User: Which surface of this bacterial 1,4-dihydroxy-2-naphthoyl-CoA hydrolase does my antibody Fv cover?

Target: MTGRPLPWTGPFQDLLGYAGRVEADGAVVLELDVGERHVNQYGVAHGGITLTLLDAAGGLAALVAADAPERVATISMATNFVRGVMPGRVRAVGRVEHMGGTVAHTRMELFDAGGRLLAEAQGAYRLFRRRDAGDGGSPAP

Starting design: VH: QVQLQQSGTELVMPGASVKMSCKASGYSFKNSVVHWVKQRPGQGLEWIGSILVRYGITSHNEKFKGKATLTVDESSSTAYMQLSSLTSEDSAVYFCSRWDTVGNEEDYWGQGTSVTVSS VL: DIVLTQSPAILSVSPGERVSFSCRASQNVNIYLHWYQQRTNESPRLIIKYANELASGIPSRFSGSGSGTDFTLSINSVESEDIADYYCQQIFSSPLTFGGGTKLELK

Co-folded model of the target and the binder:
Amino acid sequence: MTGRPLPWTGPFQDLLGYAGRVEADGAVVLELDVGERHVNQYGVAHGGITLTLLDAAGGLAALVAADAPERVATISMATNFVRGVMPGRVRAVGRVEHMGGTVAHTRMELFDAGGRLLAEAQGAYRLFRRRDAGDGGSPAP
Amino acid sequence: QVQLQQSGTELVMPGASVKMSCKASGYSFKNSVVHWVKQRPGQGLEWIGSILVRYGITSHNEKFKGKATLTVDESSSTAYMQLSSLTSEDSAVYFCSRWDTVGNEEDYWGQGTSVTVSS
Amino acid sequence: DIVLTQSPAILSVSPGERVSFSCRASQNVNIYLHWYQQRTNESPRLIIKYANELASGIPSRFSGSGSGTDFTLSINSVESEDIADYYCQQIFSSPLTFGGGTKLELK
Repeated sequence: MTGRPLPWTGPFQDLLGYAGRVEADGAVVLELDVGERHVNQYGVAHGGITLTLLDAAGGLAALVAADAPERVATISMATNFVRGVMPGRVRAVGRVEHMGGTVAHTRMELFDAGGRLLAEAQGAYRLFRRRDAGDGGSPAP
Repeated sequence: QVQLQQSGTELVMPGASVKMSCKASGYSFKNSVVHWVKQRPGQGLEWIGSILVRYGITSHNEKFKGKATLTVDESSSTAYMQLSSLTSEDSAVYFCSRWDTVGNEEDYWGQGTSVTVSS
Repeated sequence: DIVLTQSPAILSVSPGERVSFSCRASQNVNIYLHWYQQRTNESPRLIIKYANELASGIPSRFSGSGSGTDFTLSINSVESEDIADYYCQQIFSSPLTFGGGTKLELK
């Protein structure tokens, strides 16, 4: 086991069954055993599973990189679905590419266990820091 | 064409460490995963672990955690594996292989590094 | 760990014959299975990826089939250059594992 475990982020994580860690350089790794509960009628993971892993990886990367963070919320995400995701173990990676004062810009990729690229995305995440908490911002996703 | 050049034969004492290299030439190293595989004389293949080059993120066979340390230097297009606390069980040929995650998904193997741990 | 059982241990054939290699997984690995060829004193070479995709530069006499737990590599007309050891590998989950291999030899 490398990196430190990510904190539990709520019941949606439990529902889907993914777990994660943060690496020393701030990259976030999420892993999921894609199984019968994640697939559509054709036996391929629902696109929403892919989007959830990428969004979580990007948002958590923004959160762990932020100075004095309270929470993050997704602004936008642009995703390319490169290949269908068949049942098996997958790994999503998220990393901050640019940290602004209130917005973090991230890159995310999803791989199978052998290293084949399944999907990629770029994201933008609103940062809510302690000093920002009092201006009534939207809650994190 | 793409080539993986591995470092030369190592003859080492028990308890020592060895660090071997796997240098890629040709094309984009950062869009690859490098796997390390052990093969003892006259025997099959055993996966040690892998490293996602862009991120430096590793996955290990649990049996090799603490034994094998995988790193990359993207600027020199080189992957490294360090074996520690060597015993006779570590005497083997060690292969690196490179899987391109983009494009044609081509698979390339180094020629192997032979490690012999003296008794 | 997912165990891959290859059978038979040795296949002896004449040039031009069709041969089949068997790989059985201890659990469902879906399509996440590769096949490798290793000639004597050489590095392994990928021949089939993801159960049935022919790898780059591999002759069309090679094919792969199967999913789940039972997989087959076939050579429809064996040539002398095909004499090698053949390994299956699962890439369904970590740790990645190889089968014990099947040796192809000429009669």

Expert: It covers a strand face bearing V93, E109 and F111, plus the loops around M86 and G114. Numbering is sequential along each chain. Antibody residues are marked heavy or light, and unmarked residues are the target's. All structures here are predicted, and each effect is computed from the interface, not measured. The template is the best design so far.

User: What about Y to L at light position 32?

Expert: The tyrosine hydrogen-bonds to the M86 backbone and rests against M86, P87 and D112. Replacing it is expected to hurt badly. No reliable pose emerges; leucine may be a poor substitute because it lacks both ring and hydroxyl.

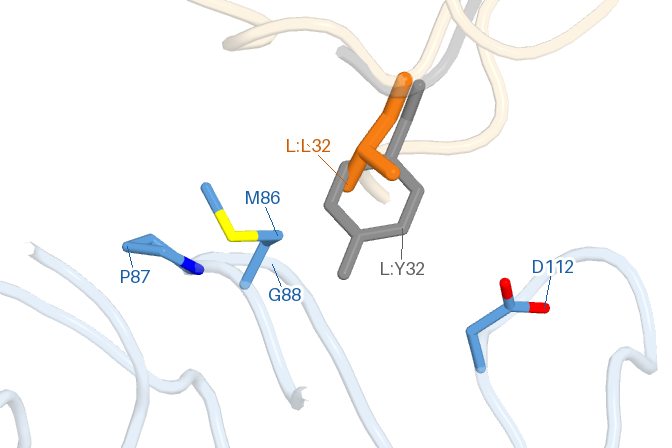
Y to L at light position 32 is overlaid on the template's pose near M86, P87 and D112, with the old side chain gray, the new orange and the target blue. These views use one predicted model apiece and draw its polar contacts as dashes; some don't hold up in repeat predictions, and the text doesn't count them.

User: And V to R at heavy position 102?

Expert: The valine has no steady contact. The predicted effect is positive, and this becomes the template. Arginine forms salt bridges with E109 and E120 and lies against L117, so its reach and charge probably suit this acidic patch.

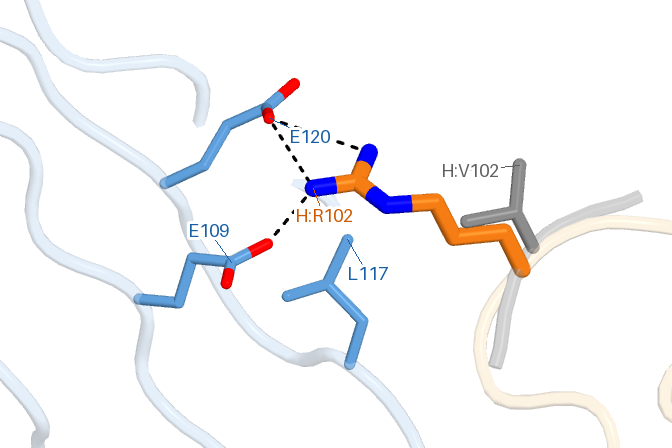
V to R at heavy position 102 appears with E109, L117 and E120.

User: Suppose we combine S to K at heavy position 59, W to Q at heavy 99, E to T at heavy 105 and N to T at light 30?

Expert: In that order, the originals graze R91, touch G115, pair with R83 and R116, and touch M86. This is a large predicted loss, with no dependable pose. Removing an acid beside two arginines could contribute, but no mutation is isolated.

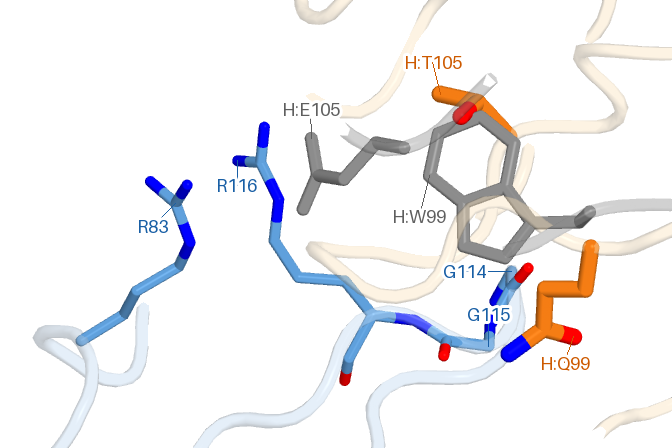
W to Q at heavy 99 and E to T at heavy 105 are overlaid on the template's pose near R83, G115 and R116.

User: What about S to K at heavy position 59, R to Q at heavy 102, Y to V at light 32 and F to P at light 92?

Expert: Heavy S59 grazes R91, heavy R102 pairs with E109 and E120, and light Y32 and light F92 bond to the backbones of M86 and R89. The predicted effect is strongly negative. The antibody cannot be placed confidently, perhaps because several interactions go together: glutamine has no charge, valine no hydroxyl and proline no backbone NH.

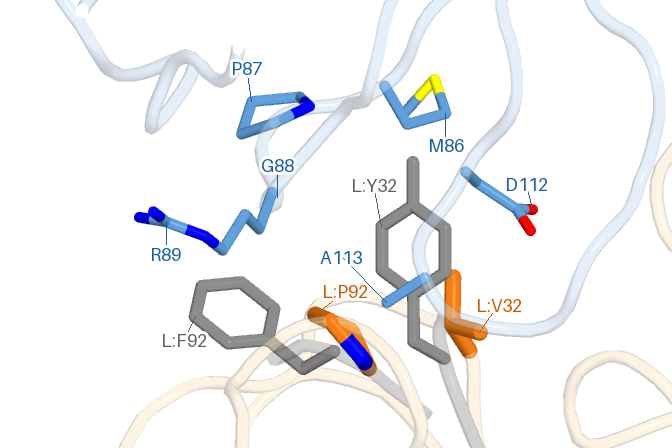
Y to V at light 32 and F to P at light 92 are overlaid on the template's pose near M86 through R89.

User: And R to I at heavy position 102, with E to Y at light 53, I to Y at light 91 and F to Q at light 92?

Expert: Heavy R102 holds the acidic patch, light E53 pairs with R116, light I91 touches G114, and light F92 meets G88 and R89. The variant is expected to hurt greatly. Light Y91 adds contact with D112 and light Q92 bonds to the P87 backbone, but the other mutations remove salt bridges, which probably matter more.

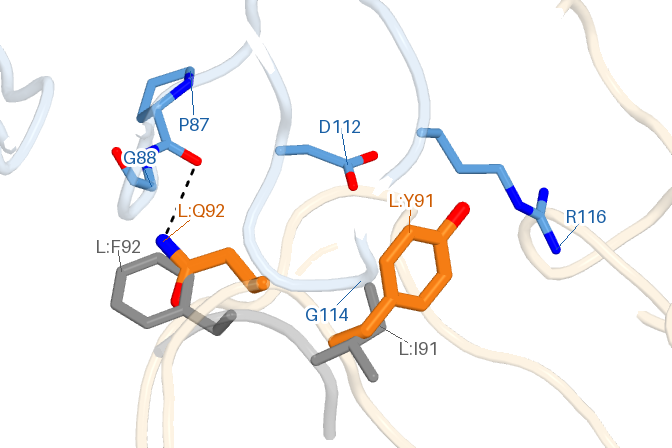
F to Q at light 92 and I to Y at light 91 appear with P87, G88, D112 and G114.

User: How about V to T at heavy position 33 with R to K at heavy 54?

Expert: The valine grazes G115; the arginine pairs with E109 and has a backbone hydrogen bond to R95. This predicted gain becomes the template. Lysine keeps both interactions, while threonine bonds to the G115 backbone. A small hydroxyl plausibly suits this exposed loop, though the credit cannot be divided.

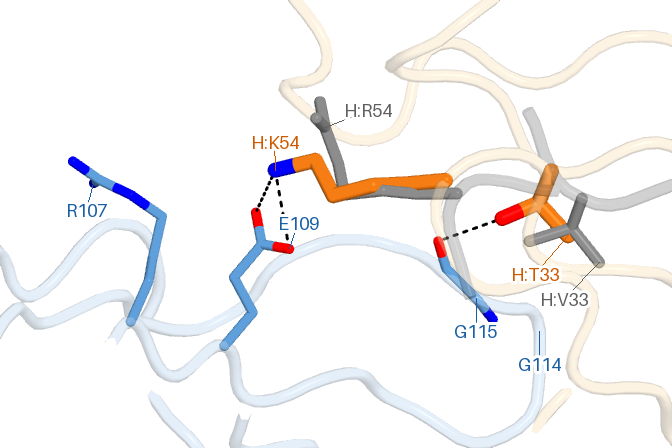
R to K at heavy 54 and V to T at heavy 33 appear with E109 and G115.

User: What of T to D at heavy position 58, D to W at heavy 107, E to V at light 53 and I to Y at light 91?

Expert: Heavy T58 grazes M1 and R91, and light I91 brushes the G114 loop. Heavy D107 pairs with R116, and light E53 now with R83. The predicted effect is negative. Light Y91 settles against D112 and G114, but losing both salt bridges likely outweighs that.

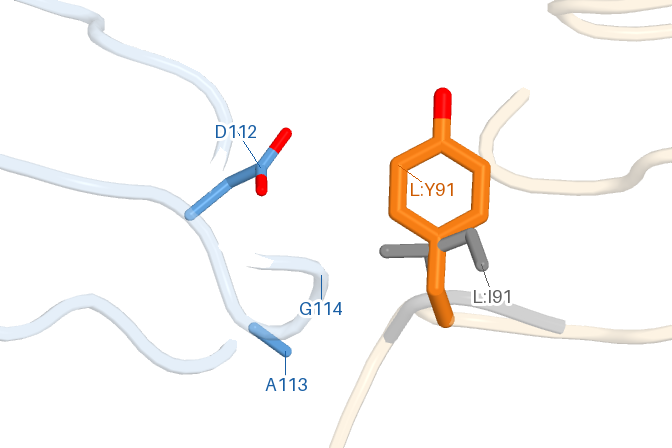
I to Y at light 91 appears with D112, A113 and G114.

User: And just I to L at heavy position 57?

Expert: Isoleucine sits against E23, V29 and V93. The swap is expected to hurt. Leucine keeps those contacts and adds R91, while light I31 loses M86 and light Y32 loses P87. The local contacts do not explain the loss.

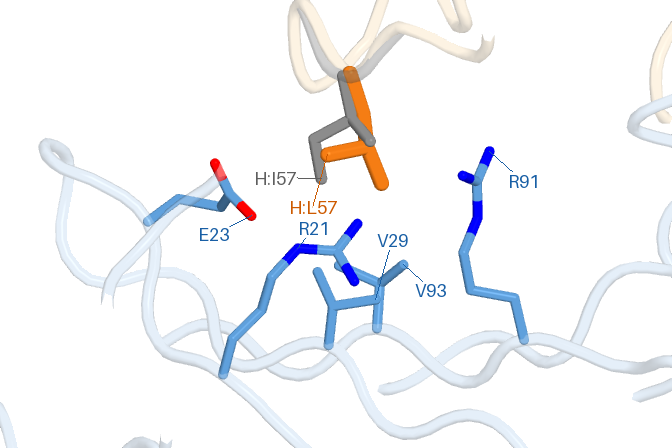
I to L at heavy 57 appears with E23, V29, R91 and V93.

User: What about T to V at heavy position 33, L to I at heavy 52, K to N at heavy 54 and N to S at light 52?

Expert: Heavy T33 bonds to G115, heavy L52 touches F111, heavy K54 engages R95 and E109, and light N52 has no steady partner. The predicted loss is large. Isoleucine still touches F111, but valine cannot make the G115 bond and asparagine only grazes R95 and E109. Those polar losses are the likely cause.

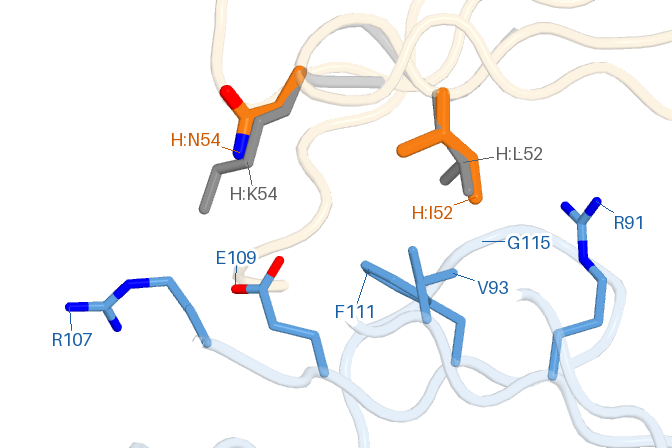
L to I at heavy 52 and K to N at heavy 54 appear with E109 and F111.

User: How does Y to L at light position 32 fare on this template?

Expert: The tyrosine still bonds to M86 and touches P87. The predicted effect is again strongly negative, without a trustworthy pose. The heavy-chain gains apparently cannot make up for it.

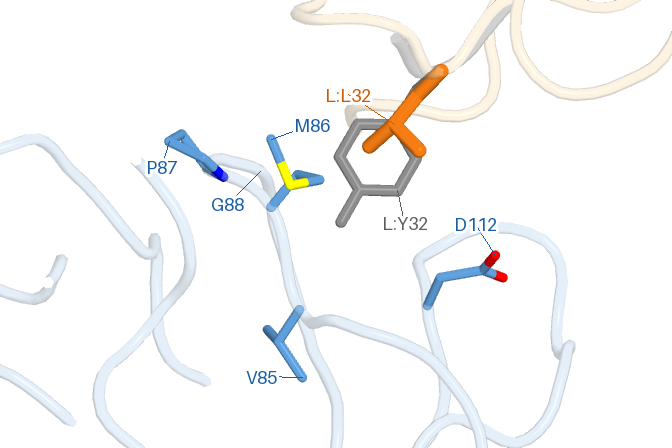
Y to L at light 32 is overlaid on the template's pose near M86 and P87.

User: And R back to V at heavy position 102?

Expert: Here the arginine pairs with E120 and rests on L117. Reverting is expected to hurt severely. Valine only skims L117 and forms no salt bridge, which supports the value of a long, positive side chain.

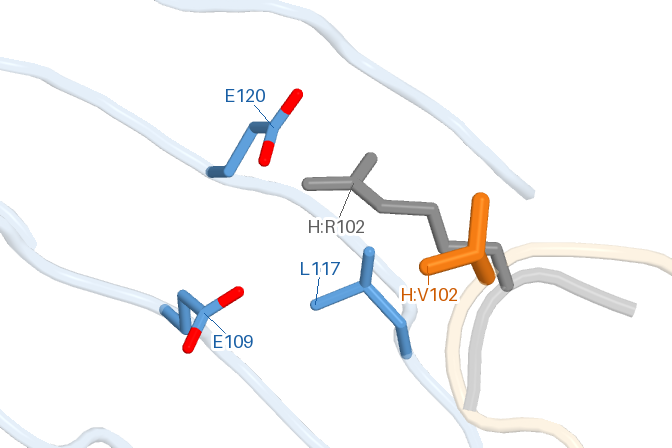
R to V at heavy 102 appears with E109, L117 and E120.

User: Suppose we make Y to R at heavy position 55, Y to R at light 32, F to Y at light 92 and S to A at light 94?

Expert: Heavy Y55 covers V93, R95 and F111 and bonds to E109. Light Y32 and light F92 hold the stretch from M86 to R89, and light S94 grazes A113. A large predicted loss follows, and the pose is uncertain. Arginines may replace the rings' flat packing poorly, though no single cause is established.

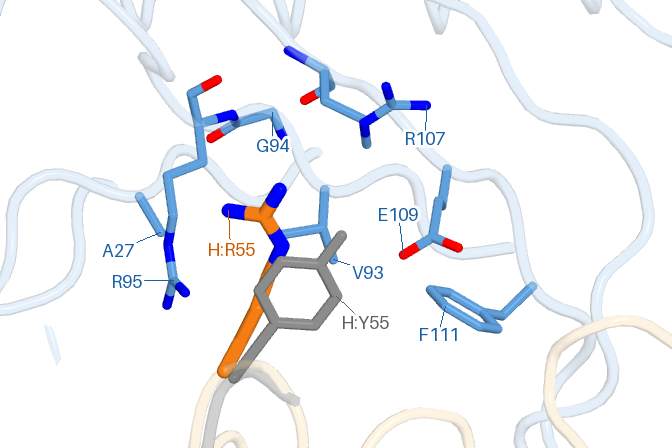
Y to R at heavy 55 is overlaid on the template's pose near V93, R95, E109 and F111.

User: What about T to Q at heavy position 33, L to V at heavy 52, S to D at heavy 59 and D to Q at heavy 107?

Expert: The originals respectively bond to G115, touch F111, graze R91 and pair with R116. The predicted effect is very negative. Heavy D59 gains a salt bridge with R91, but the other substitutions give up their interactions and heavy H35 loses its G114 bond. Loosening that loop probably dominates.

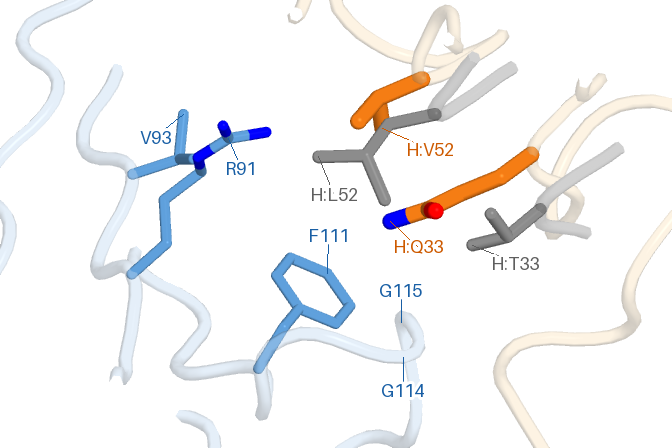
T to Q at heavy 33 and L to V at heavy 52 appear with R91, F111, G114 and G115.

User: And L to I at heavy position 52, I to L at heavy 57, W to L at heavy 99 and T to Y at heavy 101?

Expert: Heavy L52 touches F111; heavy I57 meets E23, V29 and V93; heavy W99 lies on G114 and R116. Heavy T101 touches F111 and shares a backbone bond with L117. This variant is expected to help and becomes the template.

Heavy I52 keeps F111, heavy L57 meets V29 and R91, and heavy L99 keeps R116. Heavy Y101 loses the backbone bond but covers F111 and L117. Light H34 gains a bond to R116, and heavy E105 pairs with R83. Broader hydrophobic packing and these polar contacts may explain the gain, but none is isolated, and heavy L57 alone is a predicted loss.

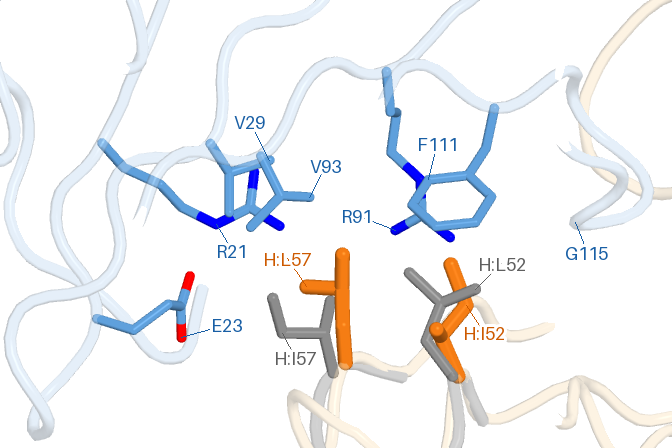
I to L at heavy 57 and L to I at heavy 52 appear with V29, R91 and F111.

User: How about Y to F at light position 32 with K to R at light 49?

Expert: The tyrosine holds M86 and P87, and the framework lysine sits near the like-charged R83. The result is a predicted loss. Arginine finds no steady partner, while phenylalanine touches M86 without the hydrogen bond or P87 contact. The hydroxyl may therefore matter, though either mutation could contribute.

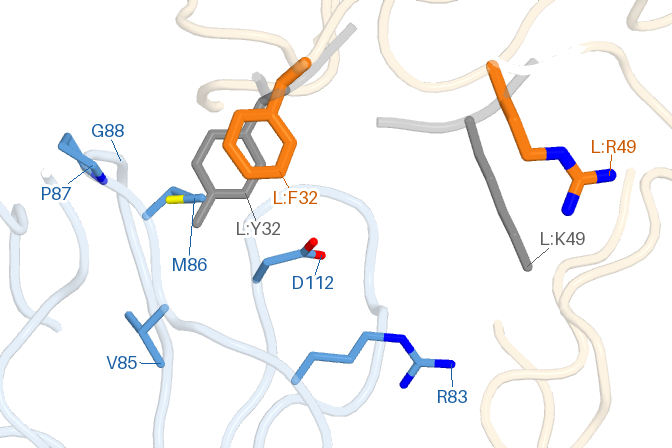
Y to F at light 32 and K to R at light 49 appear with R83, M86 and P87.

User: And Y to M at light position 32 with L to R at light 96?

Expert: The tyrosine bonds to M86, and the leucine rests on A113. Together these are expected to hurt substantially. Methionine touches M86 without that bond, and arginine lands near R116, probably adding repulsion.

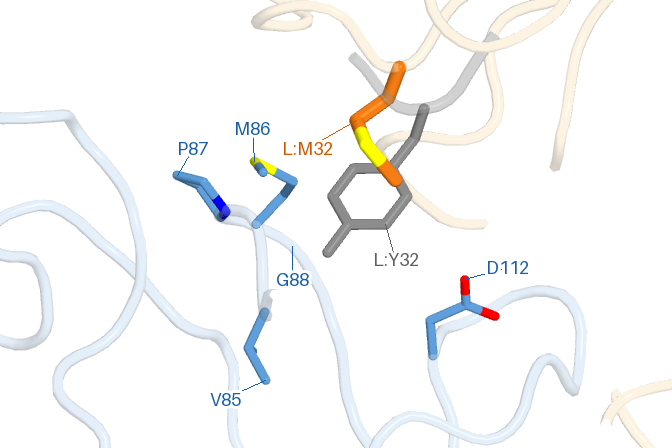
Y to M at light 32 appears with M86, P87 and D112.

User: Which design is best overall?

Expert: The current template, a large predicted gain over the start: VH: QVQLQQSGTELVMPGASVKMSCKASGYSFKNSTVHWVKQRPGQGLEWIGSIIVKYGLTSHNEKFKGKATLTVDESSSTAYMQLSSLTSEDSAVYFCSRLDYRGNEEDYWGQGTSVTVSS VL: DIVLTQSPAILSVSPGERVSFSCRASQNVNIYLHWYQQRTNESPRLIIKYANELASGIPSRFSGSGSGTDFTLSINSVESEDIADYYCQQIFSSPLTFGGGTKLELK

All its mutations are in the heavy chain: V to T at position 33, L to I at 52, R to K at 54, I to L at 57, W to L at 99, T to Y at 101 and V to R at 102.

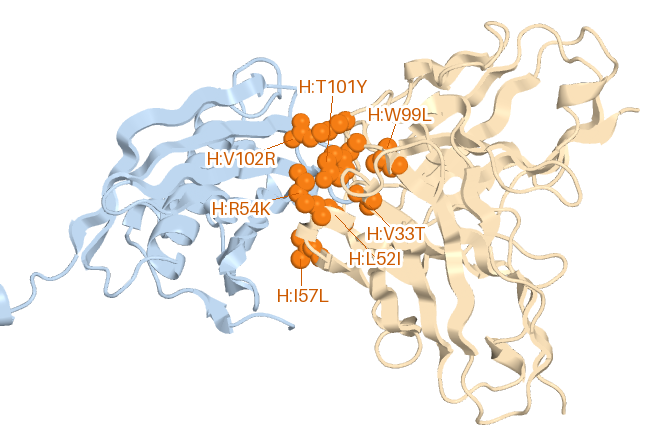
The final complex shows the target in pale blue, the antibody in pale orange and the changed side chains as orange spheres.

User: What does this target want from a binder?

Expert: The predictions most clearly favor arginine at heavy 102, reaching E109 and E120, and tyrosine at light 32, against the M86 loop. Combined variants suggest a small hydroxyl at heavy 33 for the G115 backbone, a positive charge at heavy 54 for E109, and hydrophobic cover of F111 from an aliphatic residue at heavy 52 and tyrosines at heavy 55 and heavy 101. They also favor keeping acids at heavy 105, heavy 107 and light 53 beside R83 and R116. They disfavor removing those salt bridges, giving up hydrogen bonds to the loop backbones, or placing a positive charge at light 96 near R116.